Side-chain replacements in a minibinder against a transposase helix-turn-helix domain

The starting design was a helical minibinder of 78 residues that lay mainly with its second and third helices against the target, a transposase putative helix-turn-helix domain-containing protein from Bacillales. Every structure, gain, loss and tie described here was estimated by computation rather than measured.

Target sequence: MKRAYLIEIKPTTEQISKIRQTIGVCRYIYNLYISKNKEVYESEGKFLSGYDFSKWLNNIHTKECDQWIKEVSSKAVKQAIMNGDKAFKRFFKGLSKFPRYKKRRSNM

Starting binder sequence: SRLMRAVRRALRKAGNAEEMVEGVNMAVYMHLGDNEVTMRIARRMNRAVEETDVDKETMGEIFVSIVETTVQEAREAQ

Backbone model:
Amino acid sequence: MKRAYLIEIKPTTEQISKIRQTIGVCRYIYNLYISKNKEVYESEGKFLSGYDFSKWLNNIHTKECDQWIKEVSSKAVKQAIMNGDKAFKRFFKGLSKFPRYKKRRSNM
Amino acid sequence: SRLMRAVRRALRKAGNAEEMVEGVNMAVYMHLGDNEVTMRIARRMNRAVEETDVDKETMGEIFVSIVETTVQEAREAQ
Repeated sequence: MKRAYLIEIKPTTEQISKIRQTIGVCRYIYNLYISKNKEVYESEGKFLSGYDFSKWLNNIHTKECDQWIKEVSSKAVKQAIMNGDKAFKRFFKGLSKFPRYKKRRSNM
Repeated sequence: SRLMRAVRRALRKAGNAEEMVEGVNMAVYMHLGDNEVTMRIARRMNRAVEETDVDKETMGEIFVSIVETTVQEAREAQ
């Protein structure tokens, strides 16, 4: 009876660099969403939804910061924004504390 | 108080009950911080919205009362 081999996919150096870039950009965007919400509350007294933040991000950053954002999966960016929106919704329901900034960390 | 002015500003800006919860929660967090009082206010407001069928003006007065009484309870527990 043969054992099934667990085939481990070993990314290239370029793939590792891309993964790290994606993680960093998503962390940045998640944290920016939290900060932007504080700013919008201070100036307008309103909560900024993930949808409205995505529109602001695309309309403002596509011409100034868009090169490195464009090199990261738009699906990953959208997921980071959705995670922030979900964190705020849990806060508004009293189920969790205010969303916390994500820190850069070394896994393992 | 500065907190209650911020709360009333958020209530004026809100167009519906969901926005009222969002705005008041942000006001409370920004003035009282991230603590049990803030979370208790959030839960009490959500419960009021779920259990009470009243107009926006009346809900706003309920939210003002929730903030005031919850803060006072916390002070008296010190």

The binder's second helix covered an aromatic patch formed by target Tyr41, Phe47, Phe91, Phe92 and Phe98. Its third helix followed the target loop running from Gly94 to Arg100. Each variant was built on the current lead, the best design up to that point, and compared with it.

The Arg43Ala variant was predicted to bind more loosely than the starting design. In the third helix, Arg43 had rested against target Gly94 and hydrogen-bonded to its backbone, whereas alanine only grazed target Lys93 and Gly94. Reaching this loop probably required a long hydrogen-bond donor.

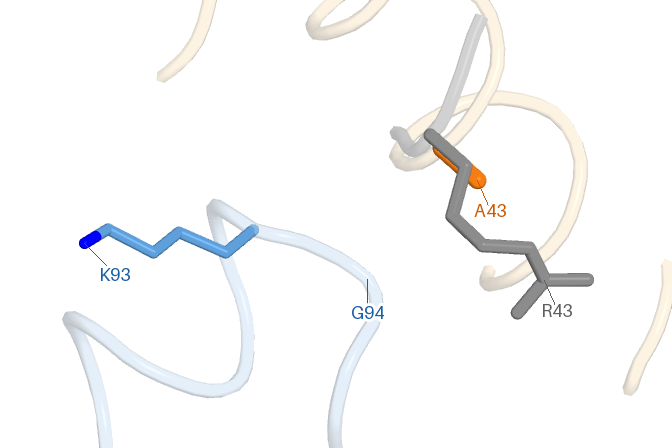
Arg43Ala beside target Lys93 and Gly94, with the old side chain in gray, the new one in orange and target residues in blue. Each close-up shows one of several predicted models, with close polar atoms joined by dashes; the text follows the consensus of the predictions, so the two can differ.

With Met26Val, the modelled grip on the target loosened. Methionine had extended from the second helix to target Tyr41, Phe92 and Phe98. The shorter, branched valine missed Phe98, and binder Asp34 also lost hold of that residue, suggesting that the aromatic patch needed reach as well as hydrophobicity.

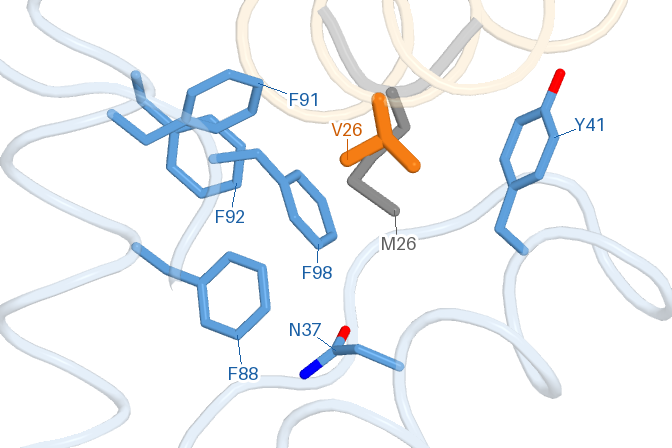
Met26Val among target Tyr41, Phe91, Phe92 and Phe98.

Asn35Asp ranked far above the current lead in predicted binding and was carried forward. The asparagine, in the third helix, had no consistent partner, but aspartate lay against target Lys97 and formed a salt bridge with target Arg100. A negative charge beside these basic residues apparently outweighed the hydrogen bonds that binder Arg9 and Asp34 lost.

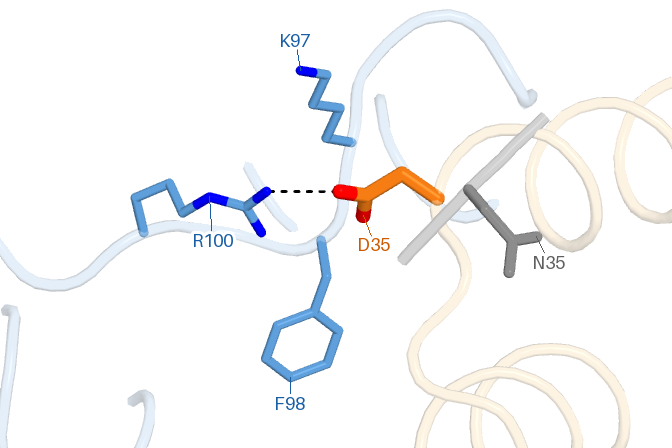
Asn35Asp beside target Lys97, Phe98 and Arg100.

Thr38Val was predicted to reduce affinity. Both side chains met target Phe91, but exchanging the hydroxyl for a methyl group cost binder Tyr29 its contact with that ring and binder Asp35 its salt bridge. Threonine may therefore have helped to position its neighbours.

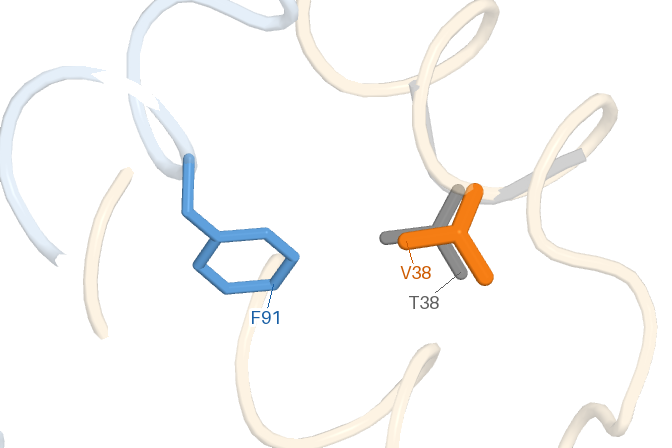
Thr38Val beside target Phe91.

Glu22Leu/His31Tyr was a large setback for computed binding. Leucine kept the glutamate's contacts with target Phe47 and Phe92, while tyrosine lost the histidine's marginal contact with target Tyr41. These small differences in the second helix did not explain the drop, and neither replacement was tested alone.

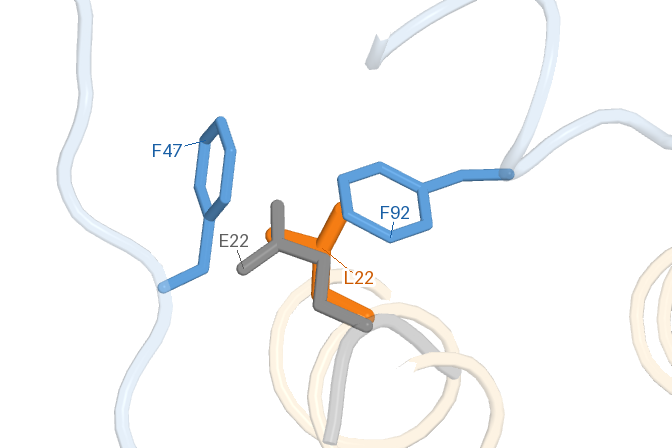
Glu22Leu beside target Phe47 and Phe92.

The Glu22Gln variant was predicted to bind on par with the current lead and was not retained. Glutamine, similar in shape but uncharged, lay against the same target rings, Phe47 and Phe92. The negative charge thus seemed dispensable here.

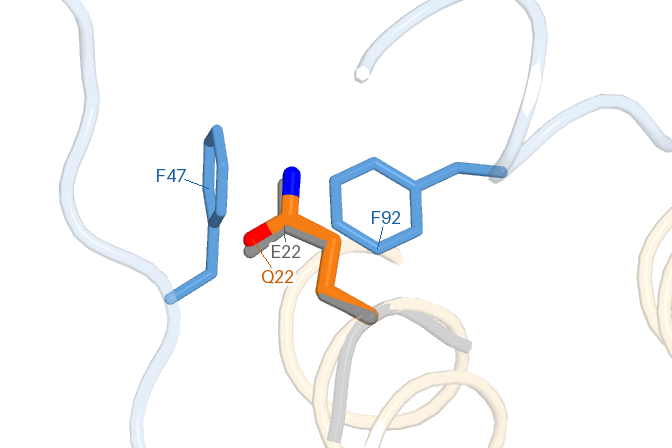
Glu22Gln beside target Phe47 and Phe92.

With His31Ile/Asn46Phe, the modelled grip loosened sharply. Isoleucine, like histidine, only brushed target Tyr41. In the third helix, phenylalanine leaned on target Lys93 but could not reproduce the asparagine's hydrogen bond to the backbone of target Phe92. That loss was a plausible cause, although both variants that replaced binder His31 fared badly.

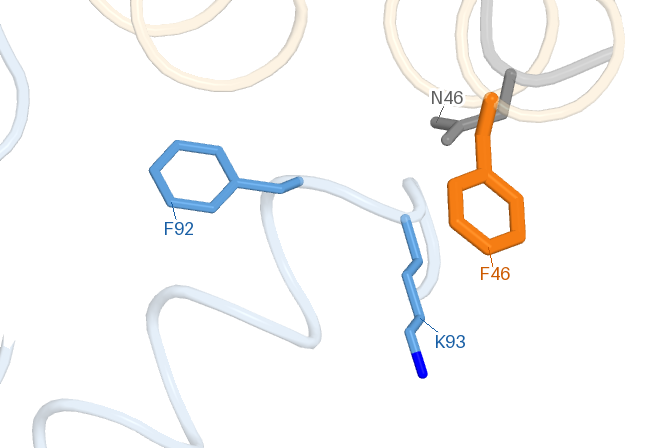
Asn46Phe beside target Phe92 and Lys93.

Ala10Thr/Asn25Ala ranked above the current lead in predicted binding, and both replacements were kept. In the first helix, threonine turned a glancing contact with target Gly45 into a hydrogen bond to its backbone. In the second, alanine kept the asparagine's contact with target Phe91 but not with Phe92. The gain could have come from the new bond, from removing a polar amide from the aromatic patch, or from both.

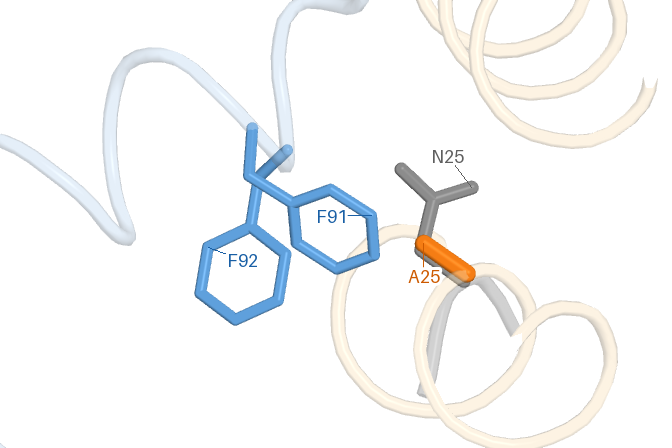
Asn25Ala beside target Phe91 and Phe92.

Glu22Gln, repeated on this new lead, was predicted to preserve affinity. Contacts with target Phe47 and Phe92 again persisted without the charge, and glutamate stayed in the design.

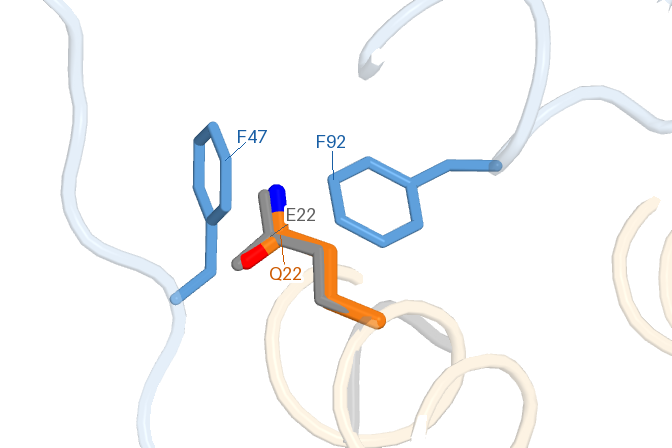
Glu22Gln with target Phe47 and Phe92.

Glu22Gln/Met39Lys made little difference to computed binding. Glutamine behaved as before, while lysine, in the third helix, kept the methionine's contacts with target Ser96 and Lys97 but not with Gly94. Its long aliphatic stem may have stood in for methionine along the loop.

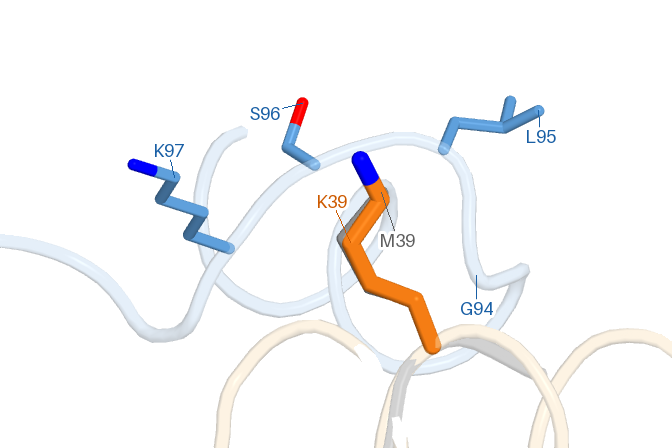
Met39Lys beside the target loop from Gly94 to Lys97.

Met39Lys alone was also expected to bind on par with the current lead. The Gly94 contact again disappeared, and binder Val21 met target Phe92. This tie argued against opposing effects having cancelled in the preceding pair, and neither variant was adopted.

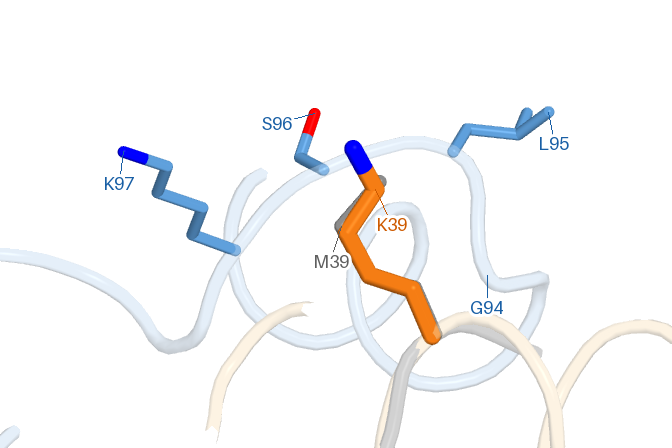
Met39Lys with target Gly94, Leu95, Ser96 and Lys97.

With Gly15Lys, the modelled grip neither tightened nor loosened, and glycine was kept. Neither residue at this binder loop position engaged the target consistently, which probably explained the indifference.

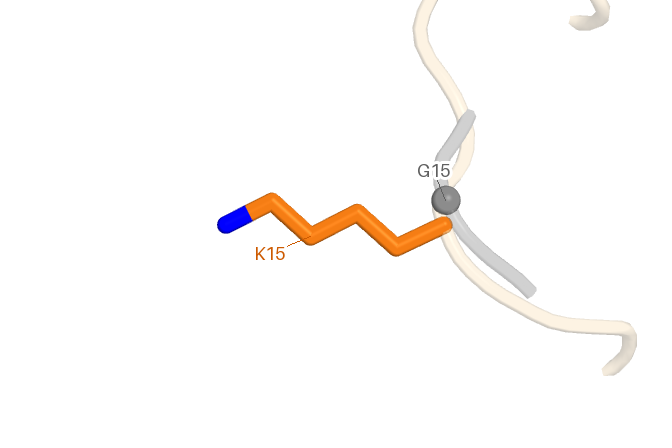
Gly15Lys, with no target residue near enough to be drawn.

Met39Asn ranked alongside the current lead in predicted binding and was set aside. Asparagine stayed against target Gly94 but gave up Ser96 and Lys97, while binder Asp35 gained a hydrogen bond to the backbone of target Phe98. Taken with the lysine variants, this suggested that no single contact of Met39 was essential.

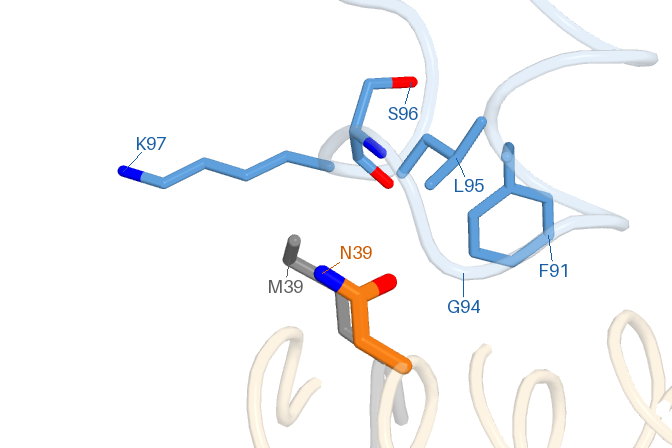
Met39Asn near target Phe91 and the loop from Gly94 to Lys97.

Thr10Ala/Ala25Ser was predicted to preserve affinity, leaving the lead unchanged. Alanine gave up the hydrogen bond to target Gly45, while serine touched target Phe92 as well as Phe91. The tie hinted that a small residue at binder position 25 mattered more than the threonine's bond, though new contacts, including one between binder Lys13 and target Glu44, may have compensated.

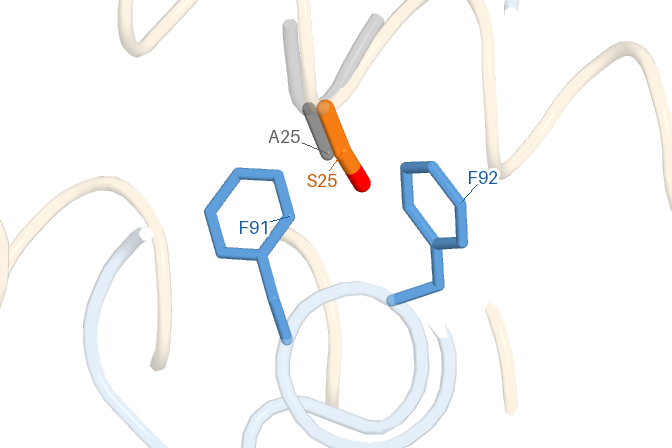
Ala25Ser beside target Phe91 and Phe92.

Thr10Ser/Asp35Glu was a setback for computed binding. Serine only skimmed target Tyr41 and Gly45, without the threonine's hydrogen bond. Glutamate kept the salt bridge to target Arg100 and added one to Lys97. Since losing the Gly45 bond had been tolerated before, the longer, more flexible acid may have been responsible, but the pair could not establish this.

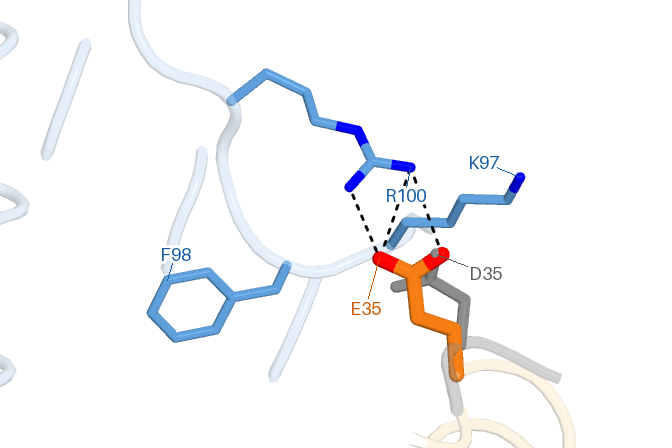
Asp35Glu beside target Lys97, Phe98 and Arg100.

The Ala27Lys variant was predicted to bind far more loosely than the current lead. Alanine, in the second helix, had scarcely reached target Tyr41, whereas lysine pressed against it and the binder shifted. Binder Met30 lost its contact with that ring, and Thr10 lost its bond to target Gly45. There was probably too little room for a long, charged side chain.

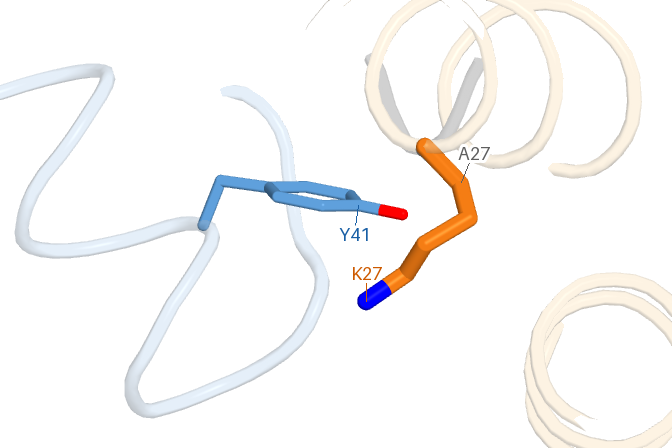
Ala27Lys beside target Tyr41.

The best design overall carried Ala10Thr/Asn25Ala/Asn35Asp. It was predicted to bind far better than the starting design, and its interface was modelled with confidence.

Final binder sequence: SRLMRAVRRTLRKAGNAEEMVEGVAMAVYMHLGDDEVTMRIARRMNRAVEETDVDKETMGEIFVSIVETTVQEAREAQ

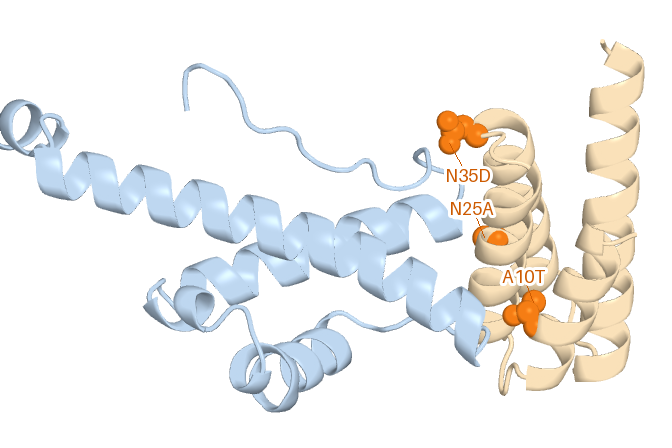
The final complex, with the target in pale blue, the binder in pale orange and side chains that differ from the start as orange spheres.

The predictions favored a binder that covered the target's aromatic patch and made polar contacts with the adjoining loop. The clearest gain came from aspartate at binder position 35, facing target Lys97 and Arg100. Over the rings, the preferred binder residues were the long, hydrophobic Met26, the hydroxyl-bearing Thr38 and probably a small residue at position 25, with Tyr29 and Met30 supplying contacts that went untested. Hydrogen bonds to the target backbone were favored from Arg43 and, less certainly, from Asn46 and Thr10.

Binder position 15 tolerated lysine, position 22 glutamine, and position 39 lysine or asparagine. The predictions disfavored shortening Met26 or Arg43, placing valine at position 38 and crowding target Tyr41 with lysine at position 27. They also disfavored Glu22Leu/His31Tyr, His31Ile/Asn46Phe and Thr10Ser/Asp35Glu as pairs, so neither added hydrophobicity nor an extra salt bridge guaranteed better predicted binding.